# Redesigning a nanobody against Fusobacterium YoeB

The target is the putative mRNA interferase YoeB from Fusobacterium.

Target sequence: MDNYKWNPDGWREYLNWVAQNKINIVEKIINLIEDILKNGALKGIGKPERLKHTKNKILYSRRIDQYNRLIYGIEAETNKPYFISCIGHYKNLKEILKRVEDIELK

Starting nanobody, numbered sequentially rather than by an antibody scheme: QVQLVESGGGSVQAGGSLRLSCVASGDINDDYAMGWFRQAPGKEREGVAALLLSDGEAYYADSVKGRFTVSLDNAKNTVYLQMNSLKPEDTALYYCAAFTRRGGSGSYERFLQYWGQGTQVTVSA

A model of the two together, with the target as the first chain:
């Protein structure tokens, strides 16, 4: 049934974009998710890159706009995308790493 | 699958109140959010309010803050939209939607979560 899932806090961020009618941001996020499902973590639109200094967690980002990034990983057990955050830059890596401390990523 | 049925629309004079209901059935659970959207003739559909089924945390568009309240009755799987101080610009077809944080296959299905048929709200001057 599930081809991907959101971390609960990332999901709250996405819903806030929806509720605030940030249509261009919501559409961009959807397009990025679809591209990740089609092309994998590091190939495709949104300038995909692997994040540095993430300890033993393999994390990726894609550009939503000049202020916002989609942060994600690939769940090791299922080989499915796991979406972690969609607001701001990854400069808050401590918070991002906390969101995935119990998830094995590859 | 989730089915959504809206009700409670109608006509009121400016300053009046209406309460919309959305009953959810099917495979709905705490991984969902539910919300209200509206579309006036010739305009794009816009979000109005949403809440998380897990804890009831609510989100509002700026244009309705302080006037509209979204709430959840878990026992009935029902979300309400209380609309107070209605204005003519609130006239629209109001849709209930449900969104899950778990995705399915196929690209377009993630755009098309679950939607109801809509209920008309008309606010006269």
């Amino acid at each position: 049934m599930d081809n991907y899932k959101w971390n609960p806090d990332g999901w709250r961020e996405y819903l806030n974009w929806v509720a605030q009618n940030k249509i261009n941001i919501v559409e961009k996020i959807i397009n990025l998710i679809e591209d990740i499902l089609k092309n994998g973590a590091l190939k495709g639109i949104g300038k995909p890159e692997r994040l540095k200094h993430t300890k033993n967690k393999i994390l990726y980002s894609r550009r939503i706009d000049q202020y916002n990034r989609l942060i994600y990983g690939i769940e090791a057990e299922t080989n499915k995308p796991y979406f972690i955050s969609c607001i701001g830059h990854y400069k808050n890596l401590k918070e991002i790493l906390k969101r995935v401390e119990d998830i094995e990523l590859k | 699958q989730v089915q959504l049925v809206e009700s409670g629309g109608g006509s009121v004079q400016a300053g009046g109140s209406l309460r919309l209901s959305c009953v959810a059935s099917g495979d709905i659970n705490d991984d969902y959010a539910m919300g209200w959207f509206r579309q006036a003739p010739g305009k794009e559909r816009e979000g109005v309010a949403a809440l998380l089924l897990s804890d009831g945390e609510a989100y509002y568009a700026d244009s309705v803050k302080g006037r509209f309240t979204v709430s959840l009755d878990n026992a009935k799987n029902t979300v309400y939209l209380q609309m107070n101080s209605l204005k003519p610009e609130d006239t629209a077809l109001y849709y209930c939607a449900a969104f899950t944080r778990r995705g399915g296959s196929g690209s377009y299905e993630r755009f098309l979560q679950y939607w109801g048929q809509g209920t008309q709200v008309t606010v006269s001057a």

Every structure and effect described here comes from a computed prediction of the interface, not a measurement.

## Trial 1: D31W and R110N

In the starting binder, D31 of CDR1 only grazes target W11, and R110 of CDR3 grazes target E34. With D31W and R110N, the design ranks far worse, so the start remains the running best. No reliable pose emerges, and such faint original contacts do not explain the drop.

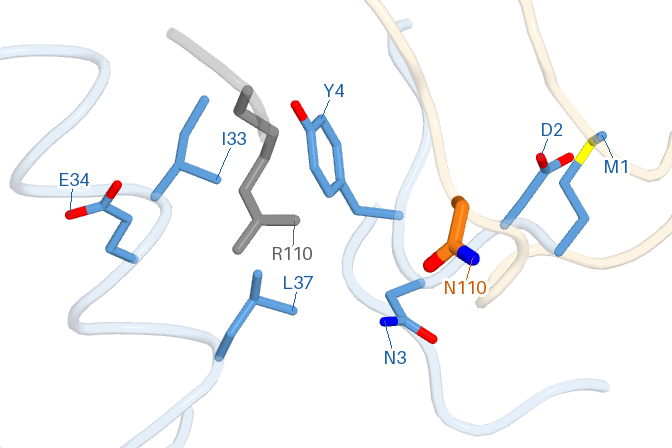
R110N laid onto the earlier pose near target I33, E34 and L37, with the old side chain gray, the new one orange and target residues blue. Throughout, dashed lines are the polar contacts of just the one model drawn; the description keeps to bonds found in a majority of the models.

## Trial 2: Y59L, F99L and T100S

Binder Y59 in CDR2 rests against target N16 and A19, while in CDR3, F99 packs against target W11 and T100 brushes it. Together the substitutions are expected to enhance affinity, and all three enter the running best.

L59 and L99 both reach target L15, L99 keeps W11, and S100 stays peripheral. Binder R110 also gains a salt bridge to target E34. The leucines plausibly suit this hydrophobic helix face, though no substitution can be credited alone.

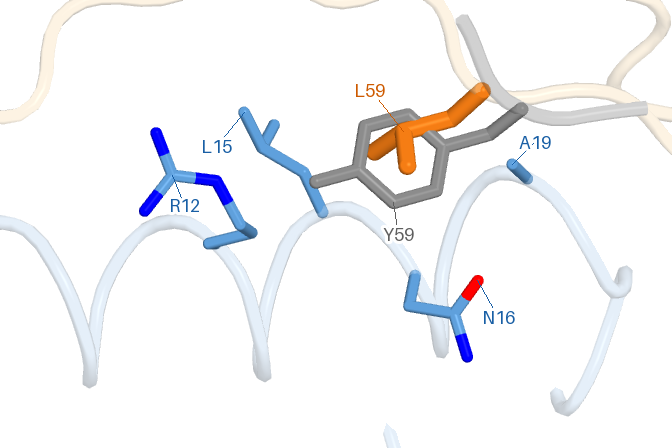
Y59L beside target R12, L15, N16 and A19.

## Trial 3: D55E, L59I and G103T

Binder D55 in CDR2 forms a salt bridge with target R12, L59 touches target L15, and G103 in CDR3 hydrogen-bonds backbone to backbone with target N3 and Y4. This variant ranks worse and is dropped.

E55 keeps the bridge and I59 adds target N16, but T103 loses both backbone bonds, and binder R110 loses its salt bridge. A branched side chain may keep the loop from lying against the target's backbone.

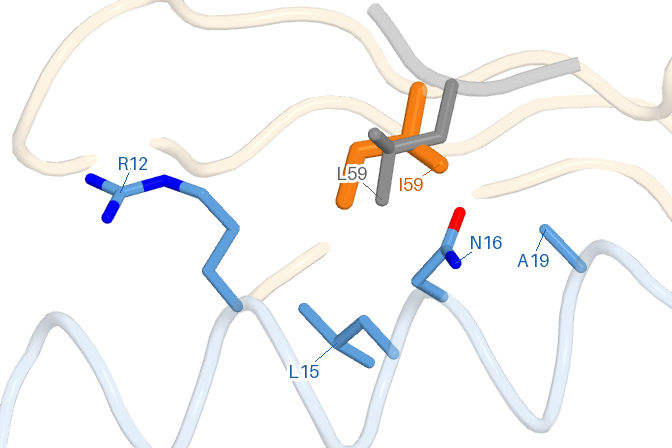
L59I among target R12, L15, N16 and A19.

## Trial 4: G104S and F111Y

In CDR3, binder G104 makes a backbone hydrogen bond to target N3, and F111 lies against target Y14 and I30. By the model, the variant is more likely to bind, and it becomes the running best.

S104 only skims target M1 through Y4, and Y111 retains I30. Both add a hydroxyl capable of hydrogen bonding, but the contacts at this stage do not account for the gain.

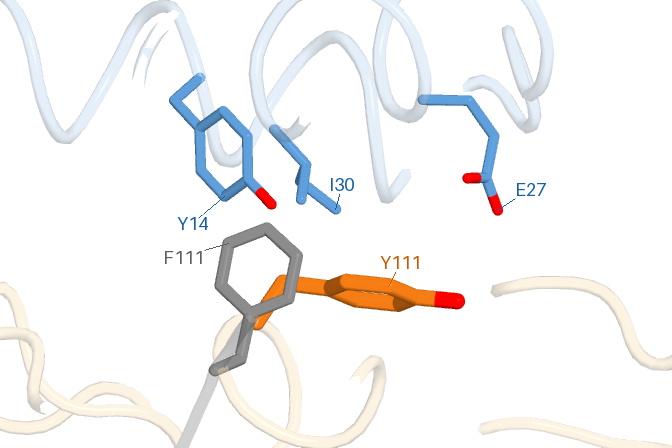
F111Y with target Y14, E27 and I30.

## Trial 5: L59V and L99Y

Binder L59 and L99 currently contact target L15 and W11, respectively. Replacing them is expected to reduce affinity, so both leucines stay.

V59 touches target L15 and N16, Y99 touches W11 and L15, and binder D62 gains a backbone hydrogen bond to target Q20. The extra contacts do not predict the outcome; leucine may simply fit better at one or both sites.

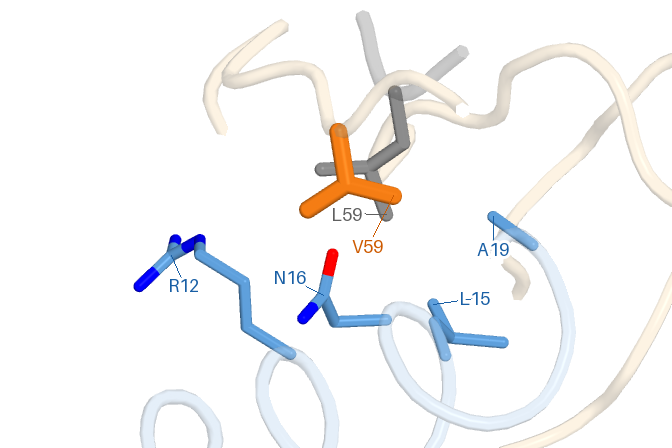
L59V facing target R12, L15, N16 and A19.

## Trial 6: A33V and L59I

Binder A33 in CDR1 and L59 both sit against target L15. The substituted design ranks far worse and is set aside.

Both new residues keep L15 and V33 adds target W11, while binder E57 stops packing against target R12. Side chains that branch close to the backbone might crowd this patch and shift CDR2.

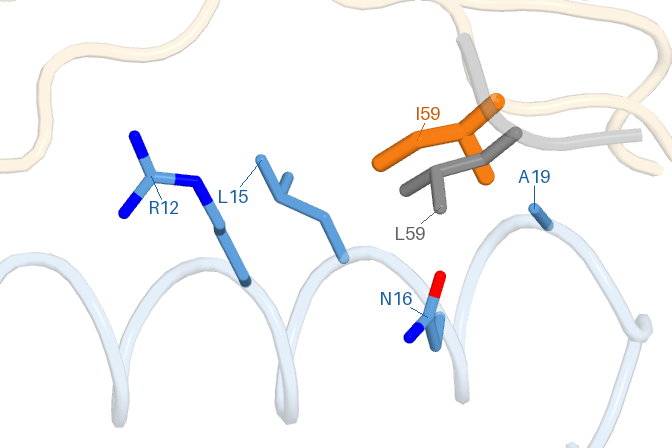
L59I next to target R12, L15, N16 and A19.

## Trial 7: L99M and G103L

Binder L99 leans on target W11, and G103 pairs with the backbone of target N3 and Y4. A large reduction in affinity is expected, and neither substitution is kept.

M99 reaches target W11 and L15. L103 holds the N3 bond but trades the Y4 bond for packing, which suggests that hydrophobic contact is a poor replacement for backbone pairing here.

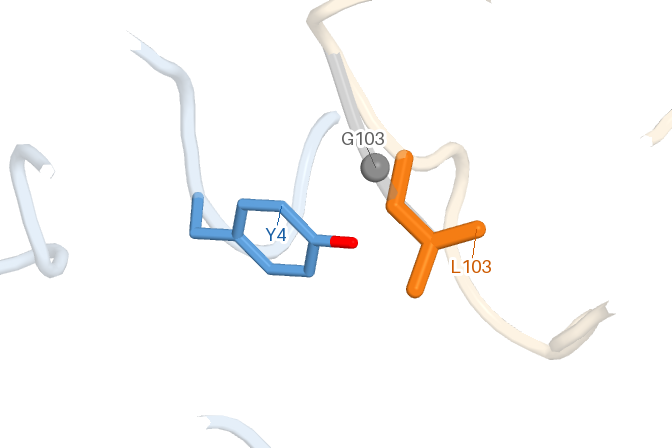
G103L beside target Y4.

## Trial 8: L59Y and R110G

This trial restores tyrosine at binder 59, where leucine contacts target L15, and removes the side chain of R110, now just brushing target I30. The model finds the result less likely to bind, so the running best stands.

Y59 meets target N16 instead of L15, G110 stays marginal, and binder E57 loses its packing with target R12. Tyrosine may fit less well, or glycine may loosen CDR3.

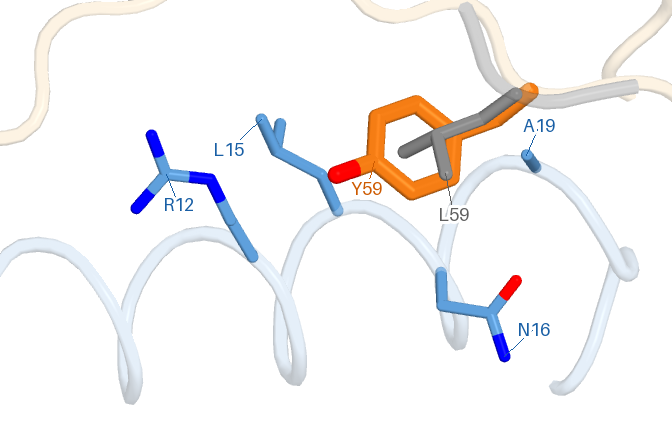
L59Y near target R12, L15, N16 and A19.

## Trial 9: L59D and S105Y

Binder L59 covers target L15, while S105 in CDR3 has only glancing contact with target N3. The pair of substitutions ranks far worse and is discarded.

Y105 finds target L37, but D59 hardly engages anything. Binder L52, E57 and Y60 lose contacts with target L15, R12 and Q20, respectively. A charge beside a hydrophobic patch probably unsettles the CDR2 side of the interface.

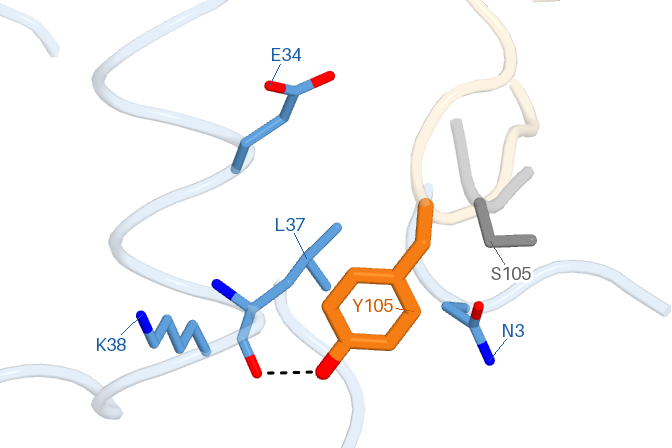
S105Y with target N3, E34, L37 and K38.

## Trial 10: G103P and S104N

Binder G103 bonds to the backbone of target N3 and Y4, with S104 lying loosely along target M1 through Y4. By the model, this variant is much less likely to bind, and it goes no further.

P103 touches Y4 but makes neither bond, and N104 merely grazes target M1 and D2. Proline lacks an amide hydrogen and restricts the backbone, either of which could prevent the pairing.

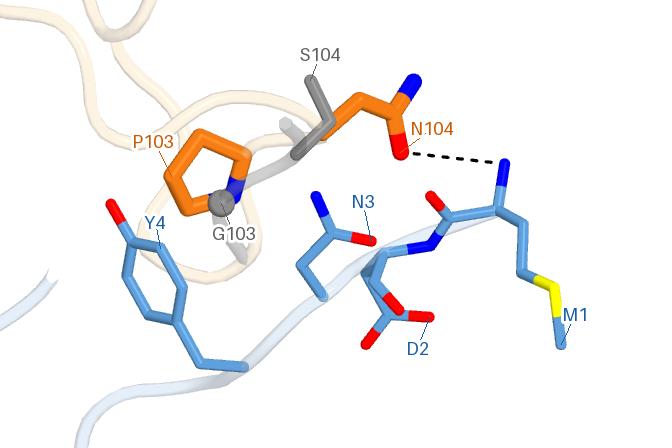
G103P and S104N along target M1, D2, N3 and Y4.

## Trial 11: R101V and Y111I

Binder R101 in CDR3 hydrogen-bonds to the backbone of target W6 through both main chain and side chain, and lies against target P8 and W11. Binder Y111 contacts target I30. The substitutions are expected to reduce affinity sharply and are dropped.

The model cannot place this binder with confidence. Valine has neither arginine's reach nor its side-chain hydrogen bonding, a likely cost, although losing the ring at 111 may also matter.

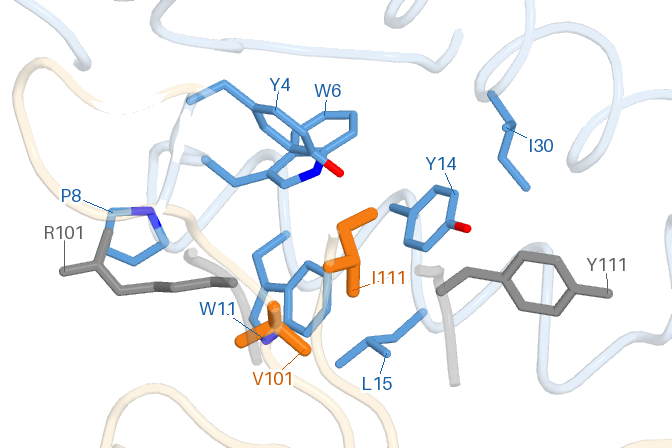
R101V and Y111I laid onto the earlier pose near target W6, P8, W11, Y14 and I30.

## Trial 12: L59V, R101Y and R102N

Binder L59 touches target L15, and R101 engages target W6, P8 and W11. Neighboring R102 forms a salt bridge with target D2 while sitting near the like-charged K5. The combination ranks far worse, leaving the running best unchanged.

V59 adds target N16, and N102 hydrogen-bonds to D2. Y101 still packs but loses the W6 bonds, and binder G103 loses its bond to target Y4. Weakened backbone pairing is again a plausible cause.

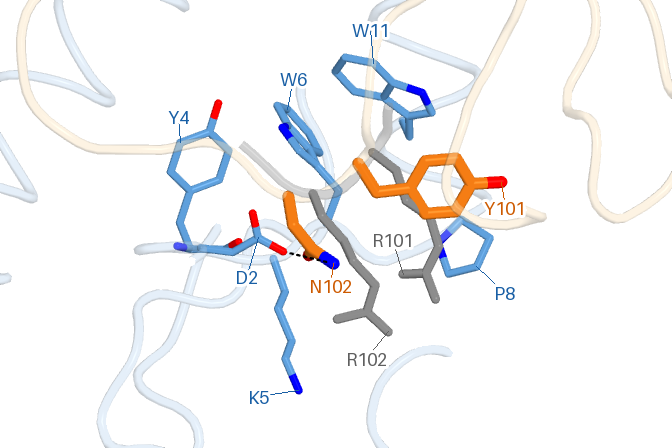
R101Y and R102N with target D2, K5, W6, P8 and W11.

## Trial 13: D31R and G103P

Binder D31 sits at the fringe of target W11, and G103 pairs with target N3 and Y4. Binding becomes far less likely by the model, so neither substitution carries forward. There is no dependable pose to inspect. Proline may disrupt the pairing as in trial 10, but its effect cannot be separated from that of R31.

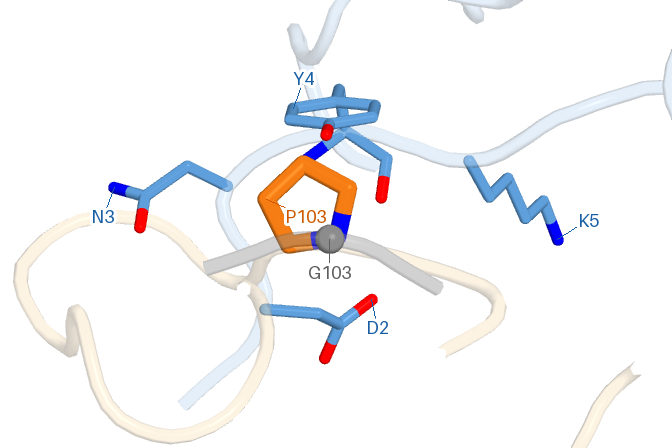
G103P laid onto the earlier pose beside target D2, N3, Y4 and K5.

## Trial 14: R101K and G103Y

Binder R101 and G103 together hold the target backbone at N3, Y4 and W6. Changing both is expected to reduce affinity greatly, and the variant is rejected.

Its pose is uncertain. Lysine preserves the charge but not arginine's flat, hydrogen-bonding guanidinium group, and tyrosine may be too bulky for the glycine site.

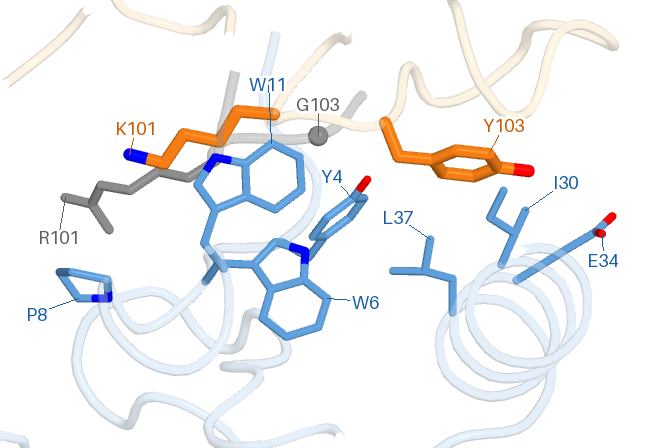
R101K and G103Y with target residues including Y4, W6, P8 and W11.

## Trial 15: A33Y and G103L

Two small binder residues grow here: A33, against target L15, and G103, against the backbone of target N3 and Y4. The design ranks far worse and is not retained. No trustworthy pose results, but added bulk at either site could hold the surfaces apart.

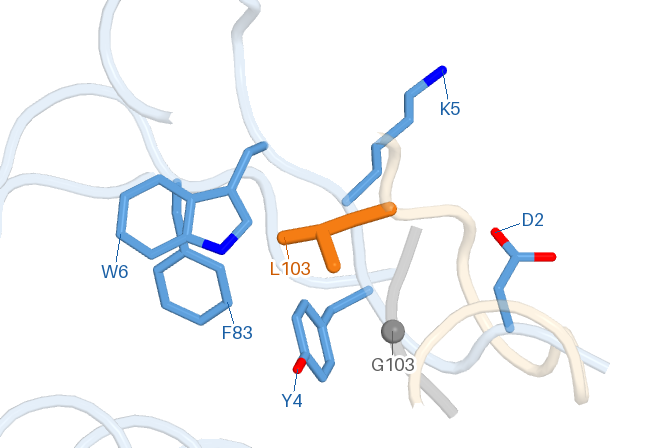
G103L laid onto the earlier pose near target D2, Y4, K5, W6 and F83.

## Trial 16: L52A, L59Y and S104G

Binder L52 in CDR2 packs against target R12 and L15, L59 shares L15, and S104 skims the target's N-terminus. This variant is less likely to bind by the model, so the running best holds.

A52 scarcely reaches L15, Y59 contacts target L15 and N16, and G104 grazes target N3. Binder E57 also loses its packing with R12. Shortening L52 probably leaves the helix less well covered, though the two reversions may contribute.

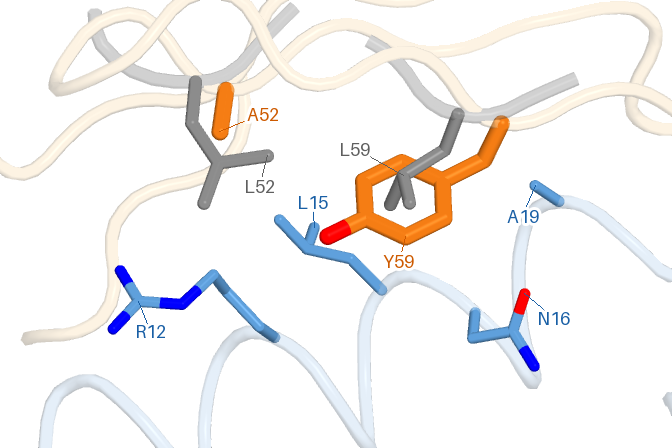
L59Y and L52A facing target R12, L15, N16 and A19.

## Trial 17: E109T and R110L

In CDR3, binder E109 has no persistent target contact, and R110 only brushes target I30. With both replaced, the design ranks better and becomes the running best.

Neither new residue steadily touches the target. Elsewhere, binder A33 and L52 gain packing with target W11, and S104 with target N3, while R102 loses its salt bridge to target D2. The benefit is presumably indirect, perhaps through a change in how CDR3 settles.

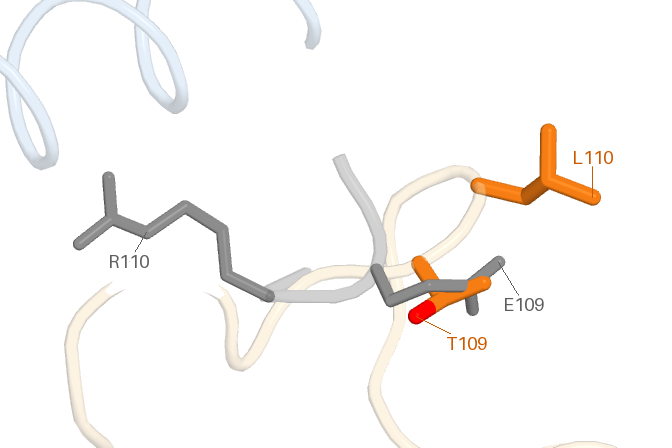
R110L and E109T, with the old binder laid onto the new pose and no target residue close enough to draw.

## What the predictions favor

The overall best design comes from trial 17 and carries Y59L, F99L, T100S, G104S, E109T, R110L and F111Y. It ranks far better than the start, and its interface is predicted with confidence.

Final sequence: QVQLVESGGGSVQAGGSLRLSCVASGDINDDYAMGWFRQAPGKEREGVAALLLSDGEALYADSVKGRFTVSLDNAKNTVYLQMNSLKPEDTALYYCAALSRRGSSGSYTLYLQYWGQGTQVTVSA

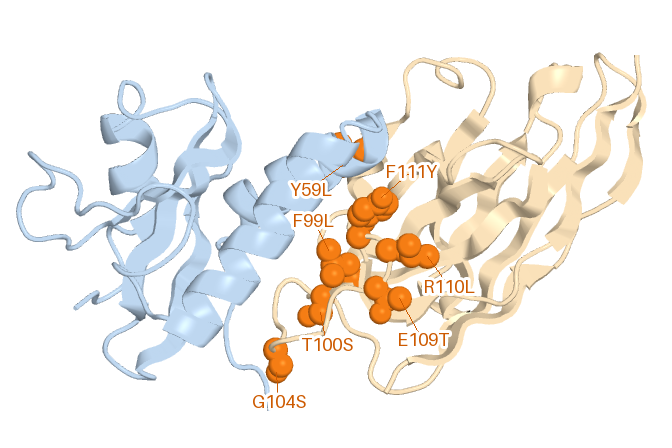
The final complex, with the target pale blue, the binder pale orange and side chains that differ from the start as orange spheres.

The predictions favor a CDR3 that pairs with the target's N-terminal backbone: arginine at binder 101 for target W6, and glycine at 103 for target N3 and Y4. In the final model, binder S104 adds hydrogen bonds to target M1 and N3.

The target helix bearing W11, Y14 and L15 appears to suit modest hydrophobic side chains, namely alanine at binder 33 and leucines at 52, 59 and 99. Around them, binder E57 forms a salt bridge with target R12, framework F37 covers target V18, and the backbones of binder Y60 and G47 bond to target Q20 and N21.

Tyrosines at binder 108 and 111 combine packing along target I23 through I33 with hydrogen bonds to target W6 and E27, respectively. Uncharged residues at binder 109 and 110 are favored as a pair.

The predictions argue against replacing binder R101 or G103, enlarging A33, shortening L52, or putting a charged, aromatic or beta-branched residue at 59. Because every trial combines substitutions, each of these single-position preferences remains an inference.